The target is a PepSY domain-containing protein from the TACK group of archaea; the sequence used may be just one domain of it.

Target sequence: MIEAAVSSWEDAKKLILRETERRLDGRVEDYWVDSIRLEQHKDGDIWIVRLKTILKKGFSKEGYLISAKIDSVSGEVKEFEAKPAR

The binder is an antibody Fv with a heavy chain (HC) and a light chain (LC).

Starting design: VH: QVQLVQSGGEVKKPGASVKVSCKASGYTSTDSFVSWVRQAPGQGLEWMGWIDVDDGYPKYAQKVQGRVSMTIDTHTSTANMELRSLRSDDTAVYYCAKGDYYDSSSPDDNNEFVWGQGTTVTVSS VL: DVVMTQSPLSLPVTLGQPASISCRSSQSLVLSDGNSALSWFQQRPGQSPRRLIYKASNRDSGVPDRFSGSGSGTDFTLKISRVEAEDVGVYYCMQLLHNSFTFGGGTKVEIK

The predicted pose of the binder on its target:
Amino acid sequence: MIEAAVSSWEDAKKLILRETERRLDGRVEDYWVDSIRLEQHKDGDIWIVRLKTILKKGFSKEGYLISAKIDSVSGEVKEFEAKPAR
Amino acid sequence: QVQLVQSGGEVKKPGASVKVSCKASGYTSTDSFVSWVRQAPGQGLEWMGWIDVDDGYPKYAQKVQGRVSMTIDTHTSTANMELRSLRSDDTAVYYCAKGDYYDSSSPDDNNEFVWGQGTTVTVSS
Amino acid sequence: DVVMTQSPLSLPVTLGQPASISCRSSQSLVLSDGNSALSWFQQRPGQSPRRLIYKASNRDSGVPDRFSGSGSGTDFTLKISRVEAEDVGVYYCMQLLHNSFTFGGGTKVEIK
Repeated sequence: MIEAAVSSWEDAKKLILRETERRLDGRVEDYWVDSIRLEQHKDGDIWIVRLKTILKKGFSKEGYLISAKIDSVSGEVKEFEAKPAR
Repeated sequence: QVQLVQSGGEVKKPGASVKVSCKASGYTSTDSFVSWVRQAPGQGLEWMGWIDVDDGYPKYAQKVQGRVSMTIDTHTSTANMELRSLRSDDTAVYYCAKGDYYDSSSPDDNNEFVWGQGTTVTVSS
Repeated sequence: DVVMTQSPLSLPVTLGQPASISCRSSQSLVLSDGNSALSWFQQRPGQSPRRLIYKASNRDSGVPDRFSGSGSGTDFTLKISRVEAEDVGVYYCMQLLHNSFTFGGGTKVEIK
């Protein structure tokens, strides 16, 4: 039995929050989970993560809608999108 | 109506360290930062770094990375900046400035940005 | 790294005449709400800097209405509609978005 690198929705959430800080060069001050689900695939299940976030960037606080996909086996972030939240 | 009062000027020798304090009084916001900026004689403003007042997270300018430490003492509403291994080209007026974060989701413009009076640090043999 | 370029370096102005200062950022300063994260500061001789403008066009409290800011994205302008003697000093733009805060090189305004 092959163990998944990302085996829980909480681990998926933490991974995407860290990726958000790294990719947007900011610090997450607050967040809300819109959805986290595991989608089944033959080659390994995929986490689908959607969050709302508030980041501190430079002198600003900015909201972002985060959409991401994680390969559950490898832990690789397959897709990552951050859109400004209005 | 926030006022920032900085510690007094200092004369230092090369290789020494200096600590500049910046005390806030009046109304203060916890969703704010303290930035440190220096100005060499006859020169422009040079950013040194900033620190988040709430969580104490600092970010340093590349030029001073490794020589500078910034802290917040929430009990005394005082920000501190220490610059180590001083050189003659560190001679400058050192300013603290306190600003509120811009909140793009809020229409409130009670956004403050205030400067301290400056602290002259002279580094000479 | 963000580069902030101001022009002119020196700006002699006749009293009562307009003054205009340009600031250009090497990277966009647009926030998620469409505003630009750019501030203008005034430093009178021998004094600490003072913020005049934030978010490119908003006057800070107590700033005379002869000061106005404009522009968005990468190109910004500070205007003084009628220069007064008290306006002598150095003016700086500063970007407030990217991972390091950056001042422009400054523009010295003086009365000729």

The site centers on target residues K56 to Y64, two strand segments joined by a turn at G58 and F59, with D25, R27, E29 and P84 to R86 nearby. Numbering runs sequentially along each chain, and residues without an HC or LC prefix belong to the target. All structures and outcomes here are model predictions, not experimental measurements. Each design is compared with the parent sequence, the best so far.

## Design 1: HC D52Q

HC D52, in CDR-H2, forms salt bridges with R27 and K56. Does HC D52Q weaken or strengthen the predicted association? It weakens it, and the model cannot place the binder reliably. Glutamine is longer and uncharged, so it probably serves these two basic residues less well.

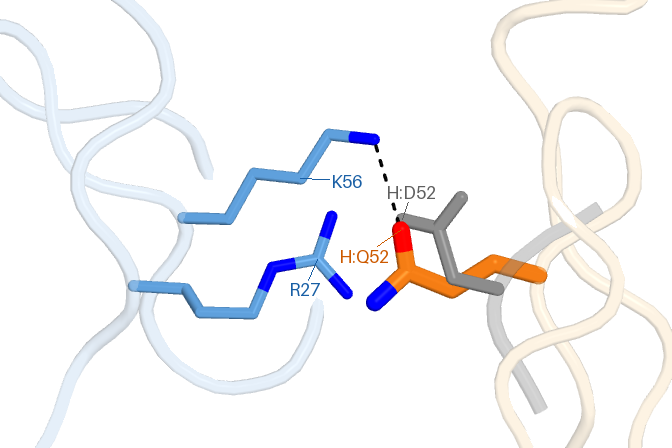
HC D52Q beside R27 and K56, with the old side chain gray, the new one orange and the target's residues blue. In every panel, a dashed line is a polar contact in that particular model; the discussion ignores those that don't recur across predictions.

## Design 2: HC D100G

HC D100, in CDR-H3, only grazes F59. Is HC D100G likely to harm binding? No, it is predicted to be neutral, and the parent sequence stays. Glycine also grazes F59, while LC L96 loses a backbone hydrogen bond and HC D103 gains packing against K61. The aspartate side chain apparently contributes little.

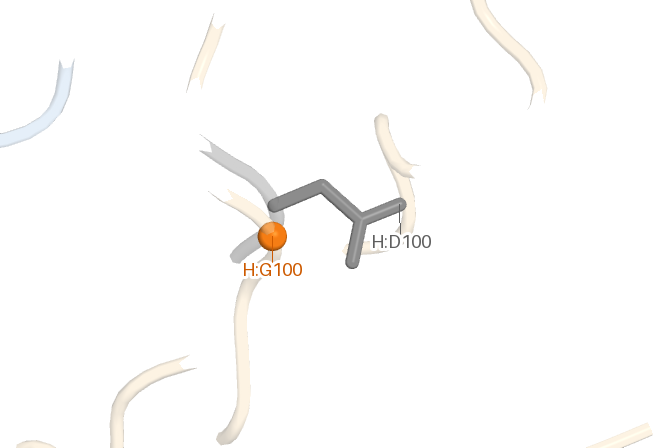
HC D100G, with no target residue close enough to be drawn.

## Design 3: LC L96T

LC L96, in CDR-L3, rests against F59 and shares a backbone hydrogen bond with it. How does LC L96T fare against the parent sequence? It fares better in the prediction and is carried forward. Threonine keeps both interactions, and LC S32 now packs against E62. A smaller side chain may let the light chain settle closer.

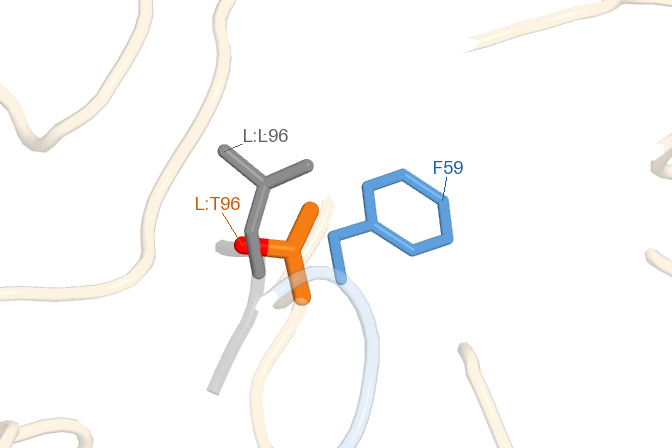
LC L96T beside F59.

## Design 4: HC F33W+D52G+D55S

HC F33, in CDR-H1, packs against F59. In CDR-H2, HC D52 pairs with R27 and K56, and HC D55 with R27. Does HC F33W+D52G+D55S weaken or strengthen the modelled association? It weakens it greatly, leaving no dependable binding pose. Losing two acids that face basic residues is a plausible cause, but the bulkier tryptophan could also matter.

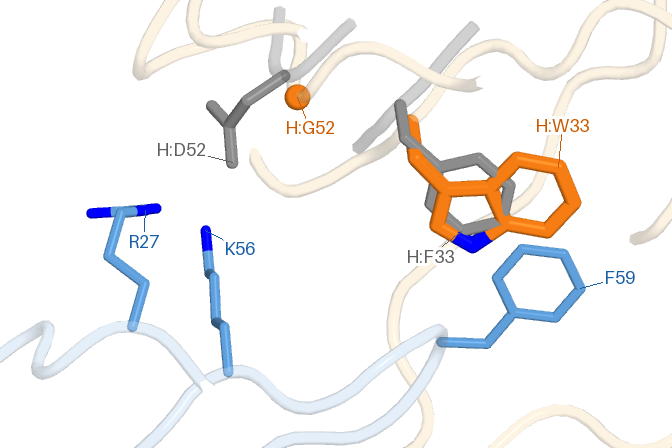
HC F33W+D52G with R27, K56 and F59.

## Design 5: LC F101E

LC F101, in CDR-L3, lies against G58 and F59. Is LC F101E likely to be harmful? No, it is predicted to be beneficial and joins the parent sequence. The glutamate makes no lasting contact with the target, so the contacts do not explain the gain.

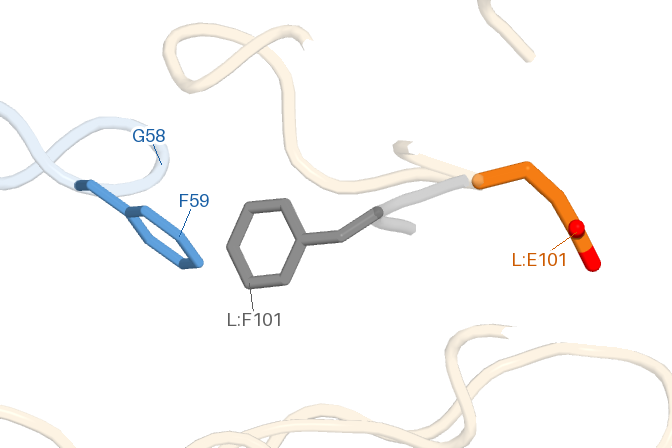
LC F101E near G58 and F59.

## Design 6: LC L97K

LC L97, in CDR-L3, packs against K57 and has a backbone hydrogen bond with G58. How does LC L97K compare? It fares about equally in the prediction and is not kept. The backbone bond survives, but the K57 packing goes, as does a hydrogen bond from LC S32 to E62. Leucine itself seems dispensable here.

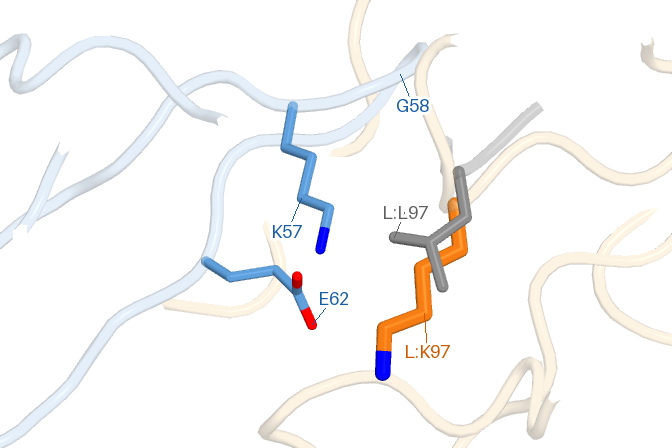
LC L97K with K57, G58 and E62.

## Design 7: LC T96G+L97K

LC T96 packs against F59 and LC L97 against K57, and their backbones bond to F59 and G58, respectively. Does LC T96G+L97K weaken or strengthen the predicted association? It strengthens it, and both substitutions are carried forward.

LC G96 keeps the F59 bond and adds one from its backbone to S60, while LC K97 only brushes the target. LC L31 now packs against S60 and LC T102 against F59, though HC F113 leaves F59. LC S32 trades a hydrogen bond to E62 for one to the G63 backbone. Since LC L97K alone was neutral, the glycine probably drives the gain, perhaps with the lysine's help, by letting the loop approach more closely.

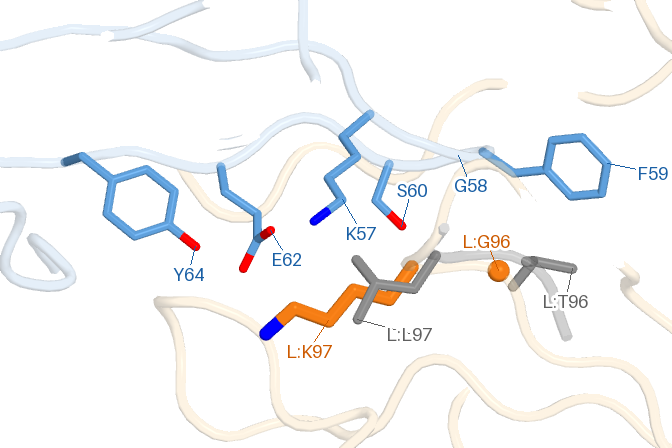
LC T96G+L97K with K57 to S60, E62 and Y64.

## Design 8: HC F33K

HC F33 sets its ring against F59. Is HC F33K likely to harm binding? Yes, the prediction is worse. Lysine still packs against F59 and hydrogen-bonds to the G58 backbone, but the light chain's new bonds to S60 and G63 disappear amid other shifts. A flexible, charged chain probably seats F59 less well than an aromatic ring.

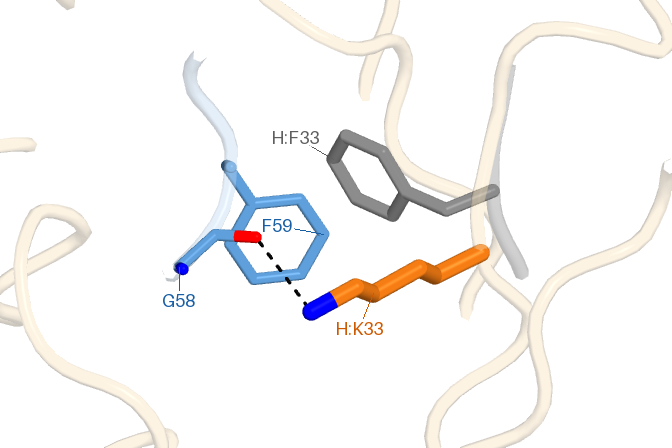
HC F33K beside G58 and F59.

## Design 9: HC D103Q

HC D103, in CDR-H3, both packs against K61 and forms a salt bridge with it. How does HC D103Q fare? About equally in the model, so the parent sequence stands. Glutamine keeps the packing without the salt bridge, and HC Y102 gains contact with S60. The charge may be expendable because HC D31 also pairs with K61.

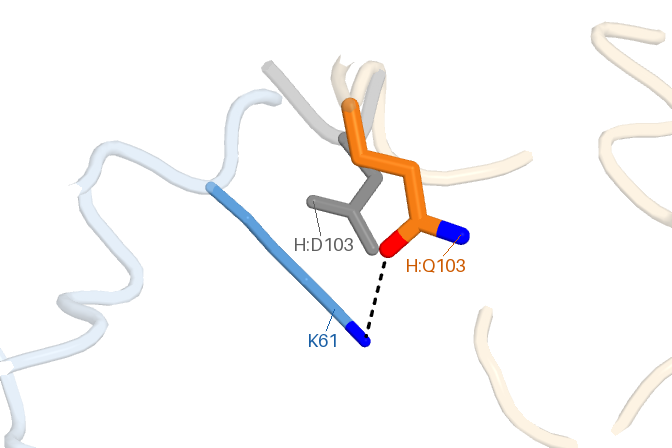
HC D103Q beside K61.

## Design 10: HC Y57D

HC Y57, in CDR-H2, leans against R27. Does HC Y57D weaken or strengthen the predicted association? It does neither and is set aside. Aspartate keeps the packing and adds a salt bridge, but R27 already has an acidic partner in HC D55, so another may add little.

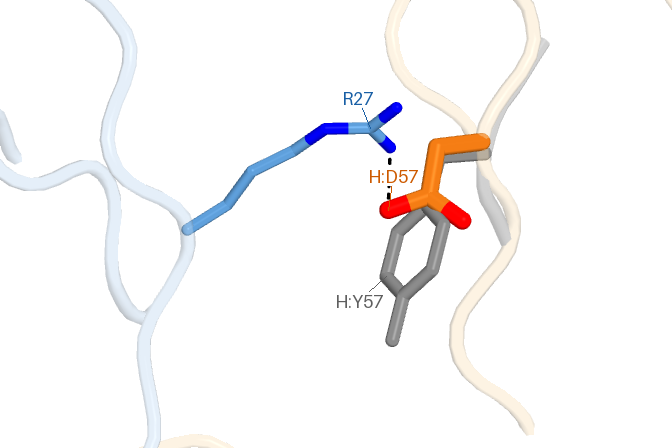
HC Y57D beside R27.

## Design 11: HC D31T + LC L31G+S32G

HC D31, in CDR-H1, forms salt bridges with K56 and K61, though it sits near the like-charged E29. In CDR-L1, LC L31 packs against S60 and E62, while LC S32 contacts E62 and P84 and hydrogen-bonds to E62 and G63. Is HC D31T + LC L31G+S32G likely to be harmful? Yes, it is predicted to be far worse, with no trustworthy pose. Charge pairing and packing are stripped away together, so no single substitution can be blamed.

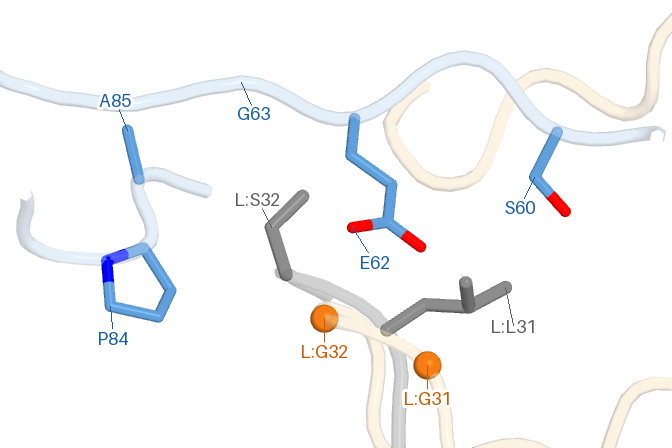
LC L31G+S32G with S60, E62, G63, P84 and A85.

## Design 12: HC Y101N

HC Y101, in CDR-H3, spreads across K56, F59, S60 and K61. How does HC Y101N compare with the parent sequence? It fares worse in the prediction. Asparagine packs only against F59, which suggests that a broad side chain is needed to cover this surface.

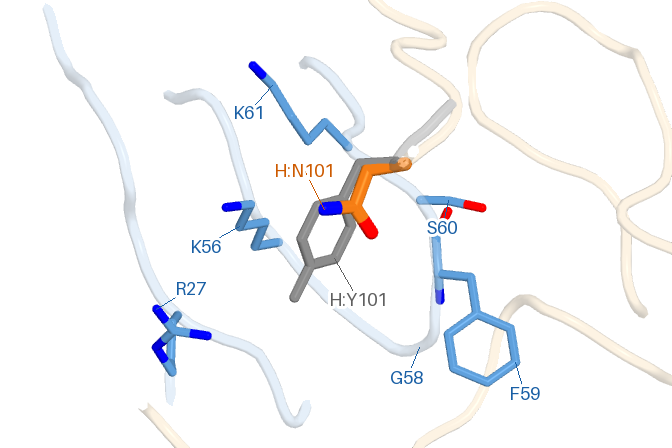
HC Y101N with R27, K56 and G58 to K61.

## Design 13: HC Y57Q

The parent sequence still has HC Y57 against R27. Does HC Y57Q weaken or strengthen the modelled association? It does neither, and the tyrosine stays. Glutamine hardly reaches R27. With three quite different side chains faring alike, this position appears to contribute little.

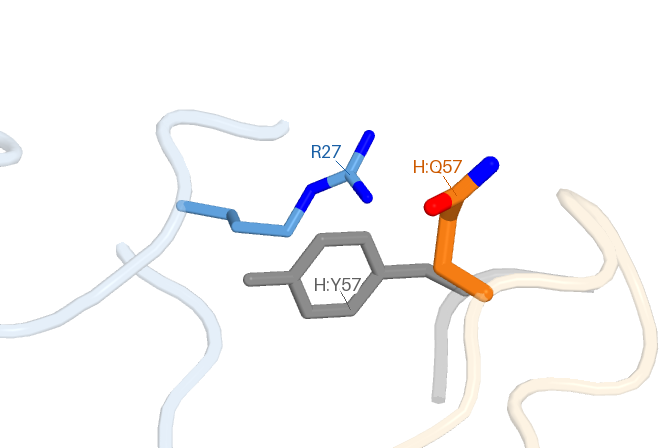
HC Y57Q near R27.

## Design 14: LC K97T

LC K97 lightly brushes K57, G58, S60, E62 and Y64. Is LC K97T likely to harm binding? Yes, it is predicted to be harmful. Threonine brushes only K57 and G58. Elsewhere, HC D31 loses its K56 salt bridge, HC Y101 leaves S60, and LC S32 swaps its G63 bond for one to E62. Leucine and lysine fared alike earlier, so a short, β-branched side chain may be what unsettles this loop.

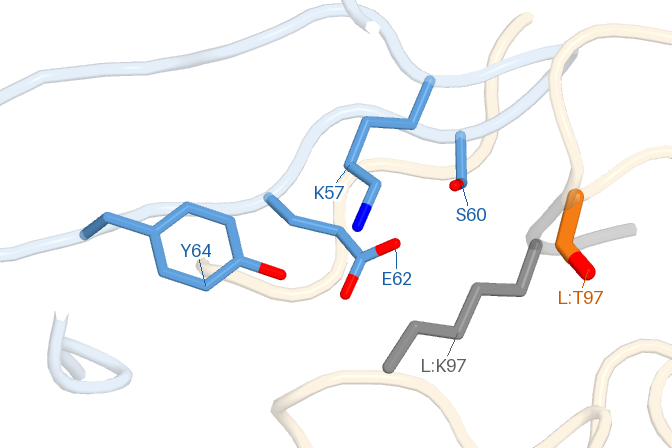
LC K97T with K57, S60, E62 and Y64.

## Design 15: HC Y102L + LC S32T+S36N

HC Y102, in CDR-H3, makes backbone hydrogen bonds with F59 and K61. LC S32 touches E62, G63 and P84, while LC S36, also in CDR-L1, has no persistent target contact. How does HC Y102L + LC S32T+S36N fare? Better in the prediction, and all three substitutions are kept.

HC L102 retains the backbone bonds and packs against S60. LC T32 preserves the serine's contacts and also reaches Y64, while LC N36 stays clear of the target. HC S104 loses a backbone bond with K61. The added packing may explain the gain, but no substitution was tested alone.

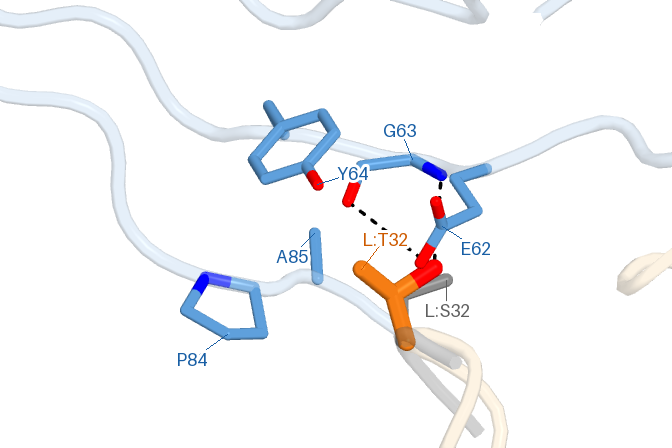
LC S32T with E62, G63, Y64, P84 and A85.

## Design 16: LC N99K

LC N99, in CDR-L3, packs against D25 and hydrogen-bonds to its side chain and to the backbones of D25 and G58. Does LC N99K weaken or strengthen the predicted association? It weakens it greatly. Lysine keeps the packing and forms a salt bridge with D25, but the asparagine's hydrogen bonds are gone. The compact amide probably ties two target segments to the binder in a way that a flexible charge cannot.

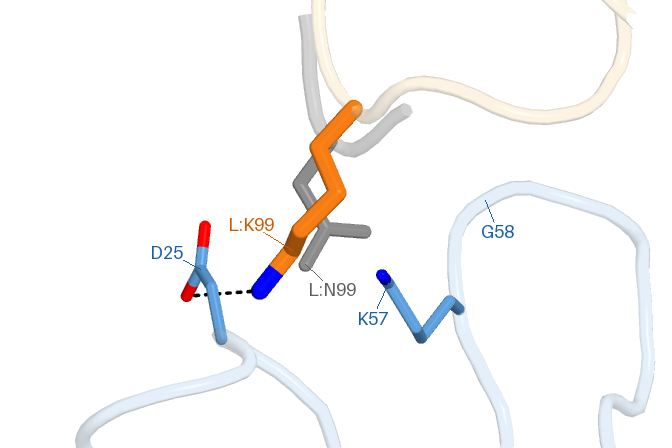
LC N99K with D25, K57 and G58.

## What the target wants

The best design overall is design 15, which differs from the start by HC Y102L and LC S32T+S36N+L96G+L97K+F101E. It is predicted to be far better than the start, with moderate confidence in its interface.

Final design: VH: QVQLVQSGGEVKKPGASVKVSCKASGYTSTDSFVSWVRQAPGQGLEWMGWIDVDDGYPKYAQKVQGRVSMTIDTHTSTANMELRSLRSDDTAVYYCAKGDYLDSSSPDDNNEFVWGQGTTVTVSS VL: DVVMTQSPLSLPVTLGQPASISCRSSQSLVLTDGNNALSWFQQRPGQSPRRLIYKASNRDSGVPDRFSGSGSGTDFTLKISRVEAEDVGVYYCMQGKHNSETFGGGTKVEIK

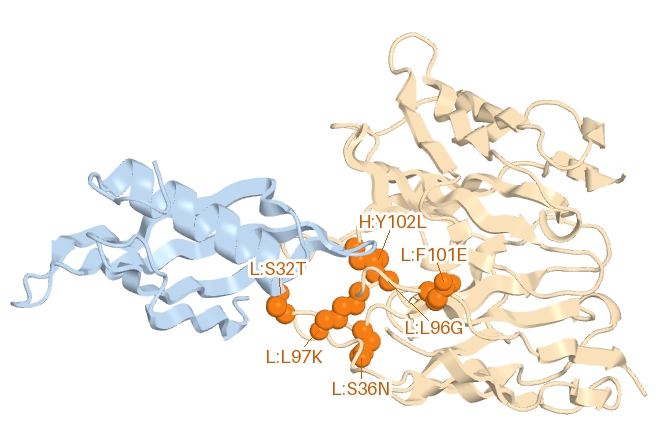
The whole final complex, with the target pale blue, the binder pale orange and the side chains that differ from the start as orange spheres.

The predictions favor a close grip on F59 to K61, with aromatic rings at HC 33 and HC 101 and backbone hydrogen bonds from HC 102 and LC 96. LC 96 does best when small, and LC 97 prefers a longer side chain to threonine. At the edges, they favor asparagine at LC 99 for D25 and G58, and aspartate at HC 52 for K56. The acids at HC 31 and HC 55 and the packing of LC 31 and LC 32 around E62 also look worth keeping, though they were changed only in groups.

HC 57, HC 100 and HC 103 tolerate the substitutions tried, and LC 101 does better as glutamate than as phenylalanine. The predictions argue against shrinking HC Y101, putting lysine at HC 33, removing several contacts at once, or trading well-placed hydrogen bonds for a salt bridge.